# Editing a minibinder against a putative restriction endonuclease domain

The target was a putative restriction endonuclease domain-containing protein from Anaerolineae.

Target sequence: MFLQQQMTAEEFIALAEQHPDKRFDFIDGEIVEVSPKPLHGMIQVNFAAALHAYNKRNPVGVVYTEVLHVLHDVKFIPDISINHATLDDYLTDPPLIAIEIRSDTQSRASQRRKAQDYIQHGTPLVVLVLPGEGFEVFRPGKEAAVLSLDDVFDGGDELPGFKAVVRDMLMF

Starting binder sequence: SAEIEAVRRDIRIVERGIEMAREIIDDLRAEGSTDARSQFLFGLTSLNRQFTKVDLPKLEAELARLQ

Every structure and every effect of an edit described here was inferred from computational prediction, not measured.

## Methionine at 24, isoleucine at 39

The first candidate put methionine in place of Ile24, on the binder's first helix, and isoleucine in place of Gln39, on its second. Ile24 had rested against the target's Ala49 and His52, and Gln39 against its Tyr64.

Predicted binding was essentially unchanged, so the starting design stayed. The new side chains also reached the target's Ala48 and Val67, but the binder's Ala21 lost touch with the target's Val45, perhaps offsetting any gain.

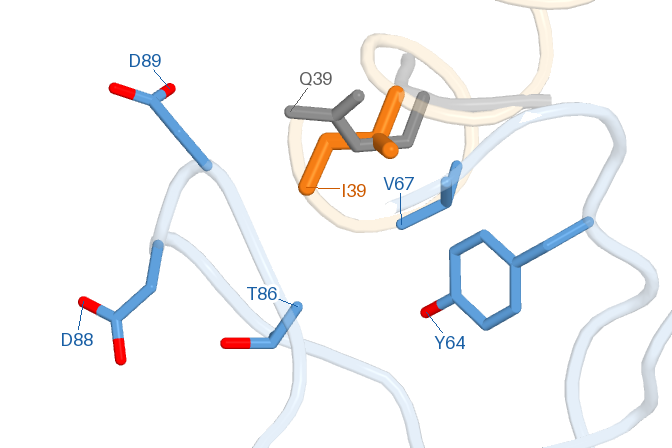
Isoleucine in place of Gln39 near the target's Tyr64 and Val67, with the old side chain gray, the new one orange and target residues blue. Each close-up shows one of several predicted models, with close polar atoms joined by dashes; a bond that most other predictions lack is treated as absent in the text.

## Histidine at 28, tyrosine at 31

Further along the first helix came histidine in place of Leu28, which touched the target's His52, and tyrosine in place of Glu31, which formed a salt bridge with the target's Lys56.

This candidate underperformed in silico. His28 found no steady partner, and Tyr31 merely leaned on the lysine, probably a poor substitute for an opposite charge.

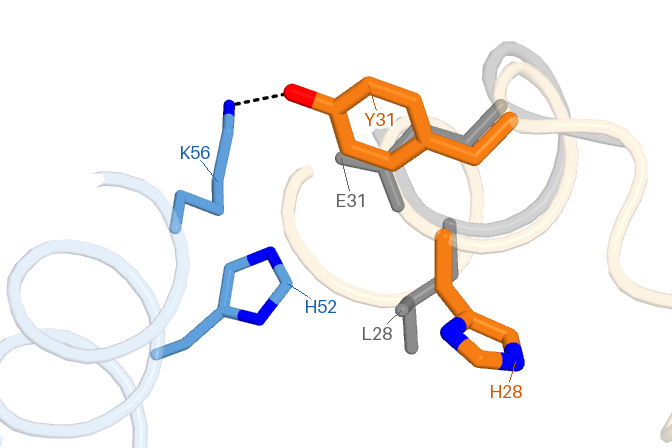
Histidine in place of Leu28 and tyrosine in place of Glu31, by the target's His52 and Lys56.

## Lysine at 28, aspartate at 31

The same neighbors of the target's His52 and Lys56 changed again, with lysine in place of Leu28 and aspartate in place of Glu31.

The result was a poorer predicted binder. Lys28 still met the histidine, but Asp31 made no lasting contact. Aspartate has glutamate's charge on a shorter side chain, so reach seemed to matter.

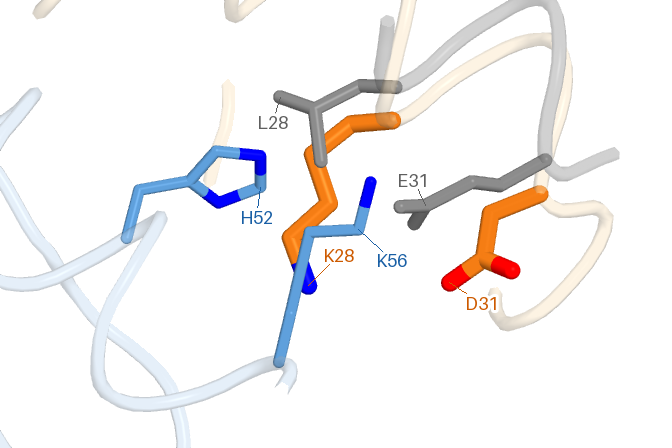
Lysine in place of Leu28 and aspartate in place of Glu31, by the target's His52 and Lys56.

## Methionine at 39 and 44

The second helix took methionine in place of both Gln39, which lay against the target's Tyr64, and Leu44, which had a backbone hydrogen bond to the target's Thr65.

The pair was computed to be strongly unfavorable. No reliable binding arrangement emerged, leaving no contacts to explain why.

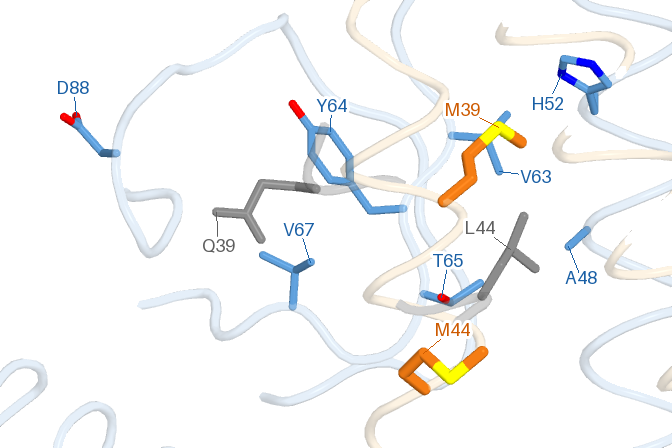
Methionine in place of Gln39 and Leu44, overlaid on the earlier pose near the target's Tyr64 and Thr65.

## Leucine at 24, lysine at 39

Next came leucine in place of Ile24, beside the target's Ala49 and His52, and lysine in place of Gln39, beside its Tyr64.

This candidate outperformed the starting design in silico and became the best design so far. Leu24 added the target's Ala48, as methionine had. Lys39 kept the tyrosine contact, touched the target's Asp89 and hydrogen-bonded to the backbone of its Asp88. A long, positive side chain plausibly suited this acidic loop, although the edits' contributions could not be separated.

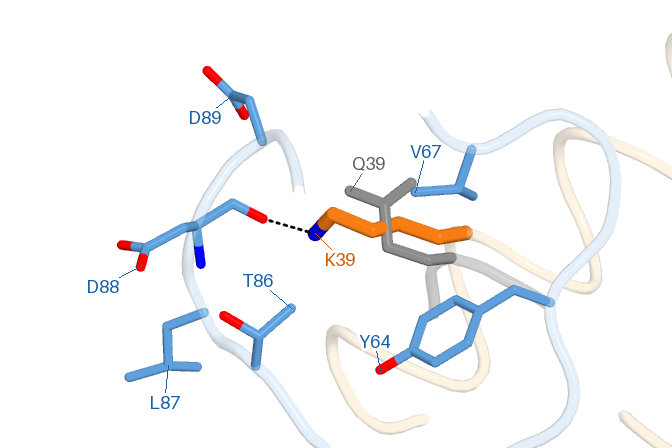
Lysine in place of Gln39, near the target's Tyr64, Asp88 and Asp89.

## Tyrosine at 20, methionine at 39

This candidate had tyrosine in place of Met20, which touched the target's Met42 and Asn46, and methionine in place of Lys39, the link to the acidic loop.

It was a much poorer predicted binder. Tyr20 shifted to the target's Val45 and Phe172, while Met39 stayed on the target's Tyr64 but lost the hydrogen bond to the loop. Either the bulky ring or the missing amine could have been responsible.

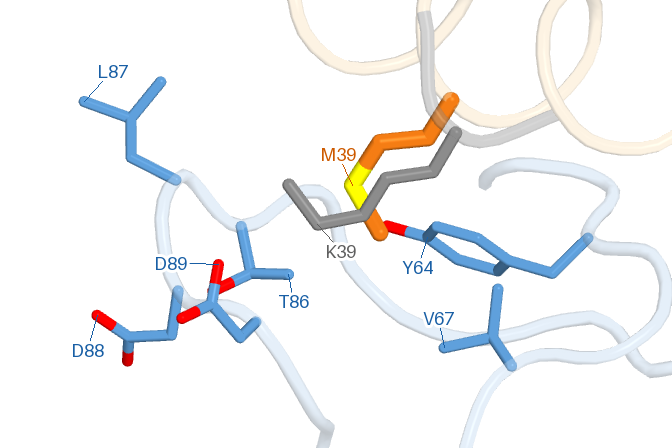
Methionine in place of Lys39, near the target's Tyr64, Val67 and Thr86.

## Alanine at 31, serine at 54

Here the edits were alanine in place of Glu31, which now bonded to the target's His52 as well as Lys56, and serine in place of Val54, a second-helix residue without a steady target contact.

The candidate underperformed badly in silico and had no dependable pose. Alanine can make neither of glutamate's polar bonds, which made it the likelier cause.

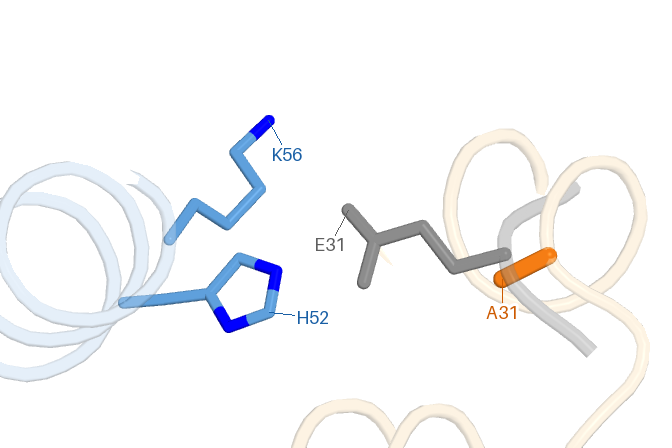
Alanine in place of Glu31, overlaid on the earlier pose by the target's His52 and Lys56.

## Tyrosine at 51, asparagine at 55

The second helix received tyrosine in place of Phe51, which lay over the target's Gly41 and Val45, and asparagine in place of Asp55, which touched the target's Pro38.

Together they were computed to be highly unfavorable. Asn55 kept its contact. Tyr51 hydrogen-bonded to the target's backbone at Pro38 and Met42 but left Val45, suggesting that a hydroxyl fitted this snug, nonpolar spot poorly.

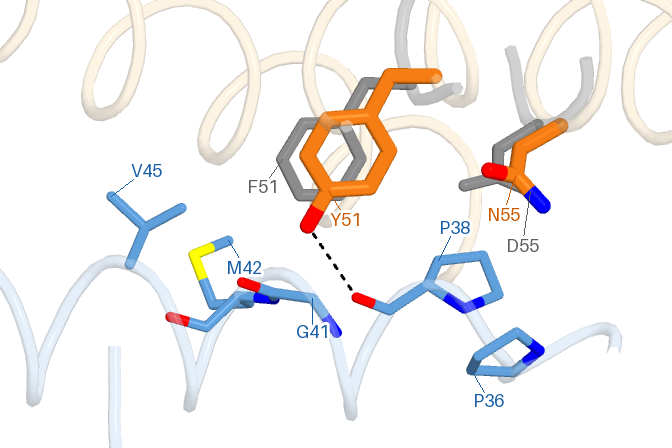
Tyrosine in place of Phe51 and asparagine in place of Asp55, near the target's Pro38, Gly41, Met42 and Val45.

## Phenylalanine at 13, serine at 47

Each helix took an edit: phenylalanine in place of Ile13, which contacted the target's Pro38 and Met42, and serine in place of Leu47, which contacted its Gln44 and Val45.

The candidate was a poorer predicted binder and docked differently, with Phe13 on the target's Ala85 and Leu87, and Ser47 bonded to its His84 and the backbone of Ala85. Reshaping these nonpolar anchors may have undermined the original fit.

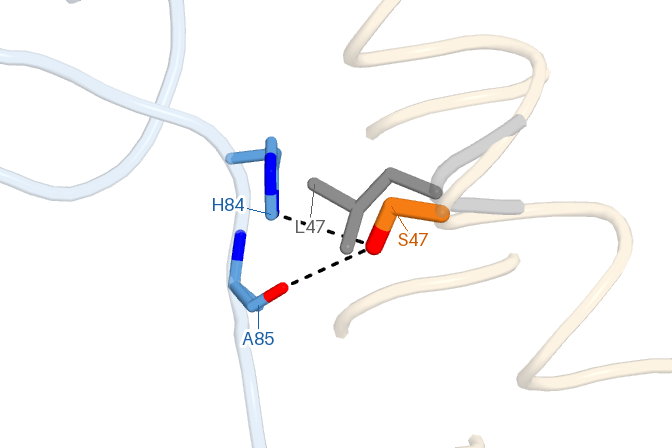
Serine in place of Leu47 near the target's His84 and Ala85, with the old binder overlaid on the new pose.

## Lysine at 20, valine at 21

The first helix took lysine in place of Met20, which rested on the target's Met42 and Asn46, and valine in place of Ala21, next to the target's Val45.

This combination outperformed the best design so far in silico and was carried forward. Lys20 hydrogen-bonded to the asparagine, and Val21 offered Val45 more nonpolar surface. Either or both could account for the gain.

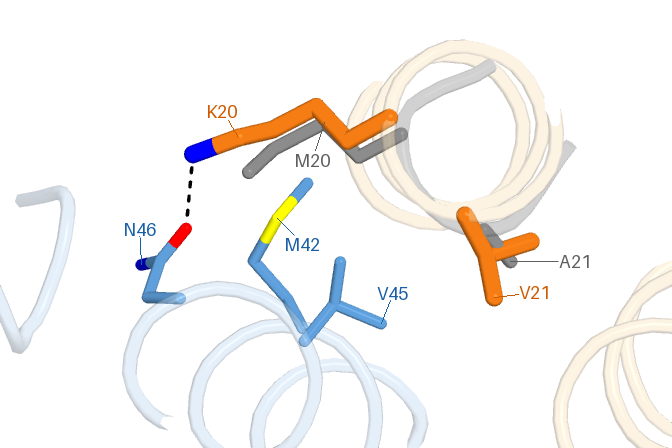
Lysine in place of Met20 and valine in place of Ala21, by the target's Met42, Val45 and Asn46.

## Tryptophan at 20, leucine at 43

Next came tryptophan in place of Lys20, the partner of the target's Asn46, and leucine in place of Gly43, which only grazed the target's Thr65 from the second helix.

A far poorer predicted binder resulted, with no trustworthy pose. Both edits added bulk, so crowding was a plausible cause.

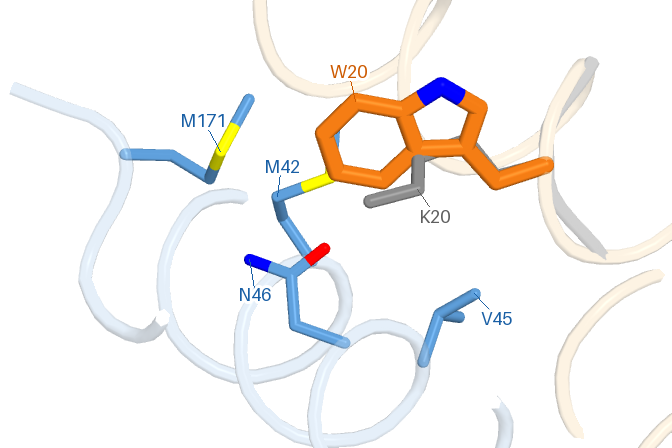
Tryptophan in place of Lys20, overlaid on the earlier pose near the target's Met42, Val45 and Asn46.

## Serine at 14, asparagine at 46

This candidate carried serine in place of Val14, which sat against the target's Pro38, and asparagine in place of the binder's Ser46, which had no regular target partner.

The edits were computed to be favorable, and both joined the best design so far. Ser14 only brushed the proline, and the binder's new Asn46 made no steady contact. Elsewhere, Lys39 gained the target's Leu87 and Asp55 returned to its Pro38, but the contacts offered no clear explanation.

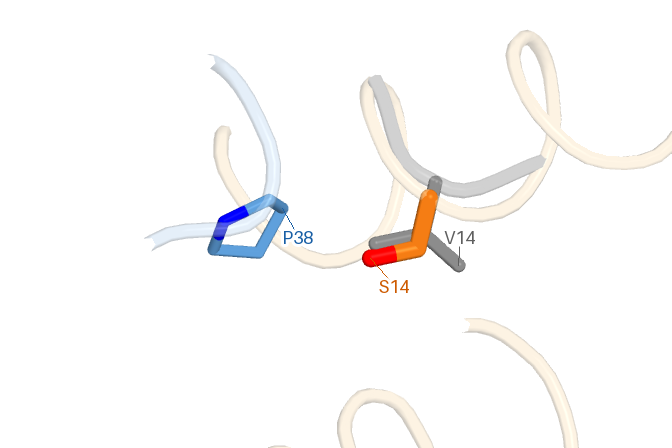
Serine in place of Val14, next to the target's Pro38.

## Asparagine at 34, arginine at 60

The binder took asparagine in place of Thr34, in the loop between its helices, and arginine in place of Glu60, late in the second helix. Neither old residue consistently touched the target.

The candidate performed about equally in silico and was set aside. The new residues also stayed off the interface, probably why even a charge reversal mattered little.

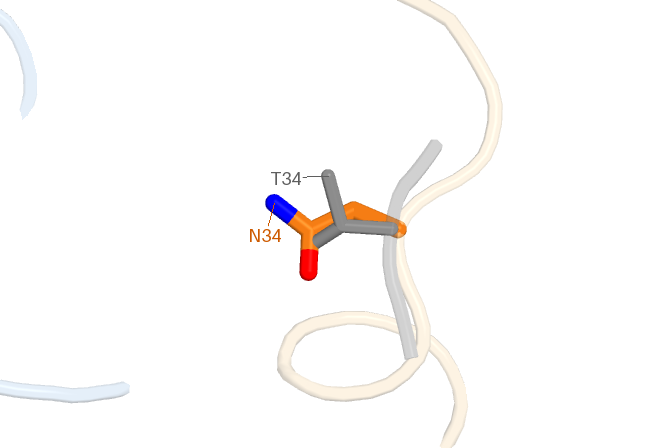
Asparagine in place of Thr34, with no target residue close enough to draw.

## Isoleucine at 39, tyrosine at 40

Adjacent residues changed, with isoleucine in place of Lys39, which bridged the target's Tyr64 and acidic loop, and tyrosine in place of Phe40, which nestled against its Ala48, His52 and Val63.

This candidate underperformed by a wide margin in silico. Ile39 lost the hydrogen bond to the target's Asp88 backbone, while Tyr40 bonded to His52 but left Ala48. Isoleucine had been tolerated earlier, so the cost probably lay in giving up lysine, moving the ring, or both.

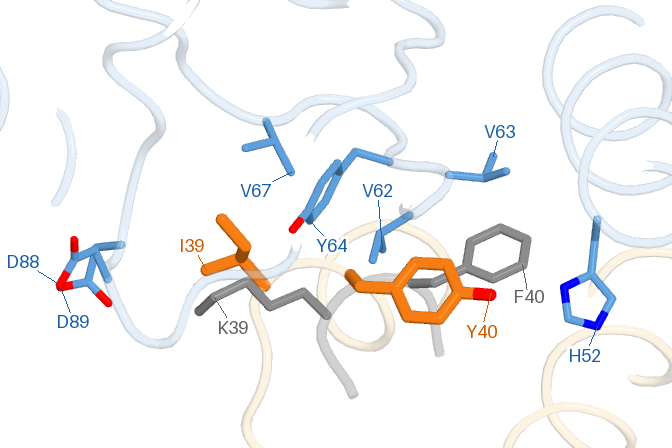
Isoleucine in place of Lys39 and tyrosine in place of Phe40, near the target's His52, Val63, Tyr64 and Asp88.

## Lysine at 47, glutamate at 53

The second helix received lysine in place of Leu47, now against the target's Gln44 and Thr65, and glutamate in place of Lys53, which had no stable target contact.

These edits were computed to be very unfavorable, and the pose became uncertain. Burying a charge where leucine had sat was the likelier problem.

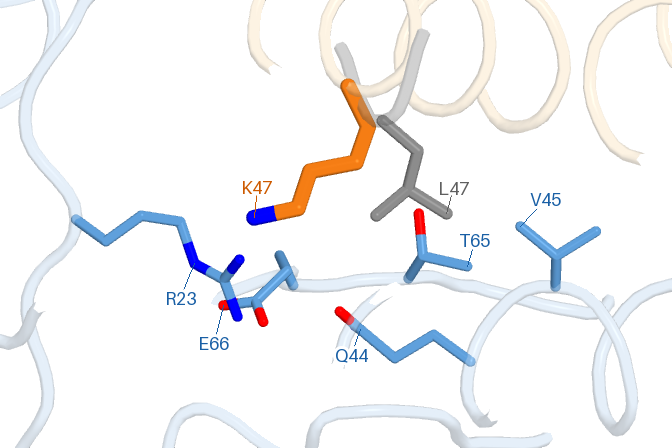
Lysine in place of Leu47, overlaid on the earlier pose near the target's Gln44, Val45 and Thr65.

## Methionine at 28, tryptophan at 51

Here came methionine in place of Leu28, on the target's His52, and tryptophan in place of Phe51, on its Gly41 and Val45.

The candidate was a much poorer predicted binder, although both residues kept their partners and Trp51 added the target's Met42. The contacts did not explain this, but the tyrosine result also hinted that position 51 had little room beyond phenylalanine.

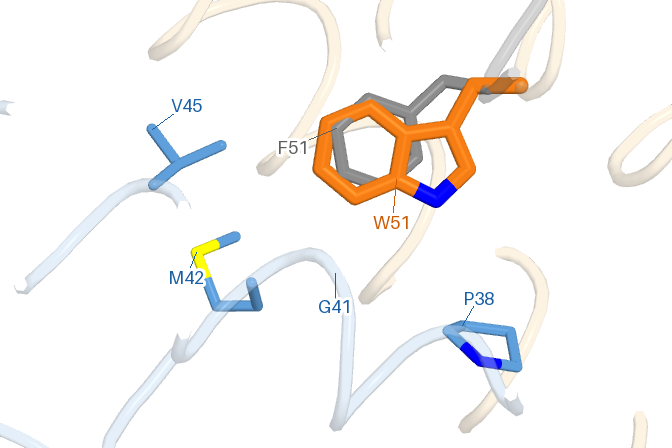
Tryptophan in place of Phe51, near the target's Gly41, Met42 and Val45.

## Glycine at 14, isoleucine at 24

The first helix took glycine in place of Ser14, at the edge of the target's Pro38, and isoleucine in place of Leu24, which covered its Ala48, Ala49 and His52.

In silico, this candidate underperformed severely. Gly14 still skimmed the proline, but Ile24 kept only Ala49, and the binder's Glu31 lost its hydrogen bond to His52. Isoleucine's branching near the backbone may have limited its reach, while glycine may have loosened the helix.

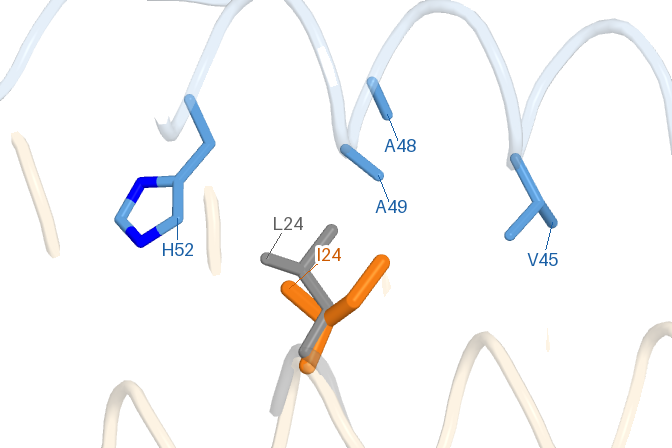
Isoleucine in place of Leu24, near the target's Ala48, Ala49 and His52.

## Aspartate at 31, proline at 47

This candidate had aspartate in place of Glu31, partner to the target's His52 and Lys56, and proline in place of Leu47, which touched its Gln44 and Thr65.

The pair was computed to be deeply unfavorable, with no convincing pose. Aspartate had fallen short before, and proline probably disrupted the second helix.

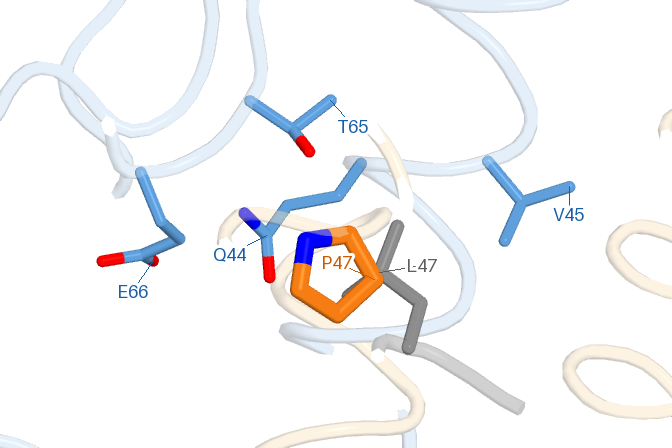
Proline in place of Leu47, overlaid on the earlier pose near the target's Gln44 and Thr65.

## Phenylalanine at 28, arginine at 50

The edits were phenylalanine in place of Leu28, against the target's His52, and arginine in place of Gln50, against its Arg23.

Predicted binding held about level, and neither edit was kept. Phe28 stayed on the histidine, though the binder's Leu24 slipped off it. Arg50 hydrogen-bonded to the target's Gln44 and formed a salt bridge with its Glu66, gains possibly cancelled by repulsion from its Arg23.

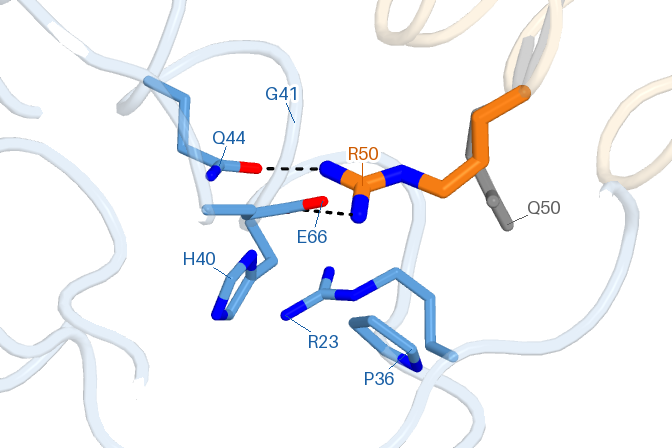
Arginine in place of Gln50, near the target's Arg23, Gln44 and Glu66.

## The best design overall

The best design carried Ser14, Lys20, Val21, Leu24, Lys39 and Asn46. It was a far better predicted binder than the start, with a confidently modelled interface.

Final binder sequence: SAEIEAVRRDIRISERGIEKVRELIDDLRAEGSTDARSKFLFGLTNLNRQFTKVDLPKLEAELARLQ

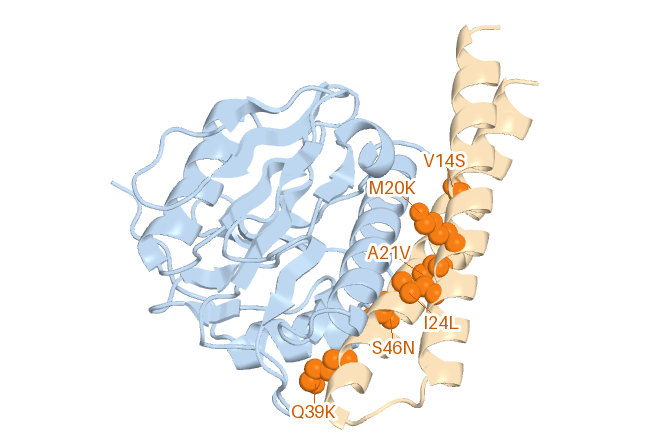
The whole final complex, with the target pale blue, the binder pale orange and side chains that differ from the start as orange spheres.

## What the target wants

Edits always came in pairs, so advice on any single position is an inference. Along the target helix running from Pro38 to Lys56, the predictions favor closely fitting nonpolar side chains on the binder: Ile13, Val21, Leu24, Phe40, Leu47 and Phe51, with leucine or phenylalanine at 28.

Around that core, they favor long, charged side chains. The binder's Lys20 reached the target's Asn46, Glu31 reached its His52 and Lys56, and Lys39 lay along its Tyr64 to bond with the Asp88 backbone. Away from the interface, binder positions 34 and 60 appeared tolerant.

The predictions argue against shortening or neutralizing the binder's Glu31, giving up Lys39, placing large rings at 20, enlarging Phe40 or Phe51, and putting a polar residue or proline at 47. Extra contacts alone were no guarantee of better predicted binding.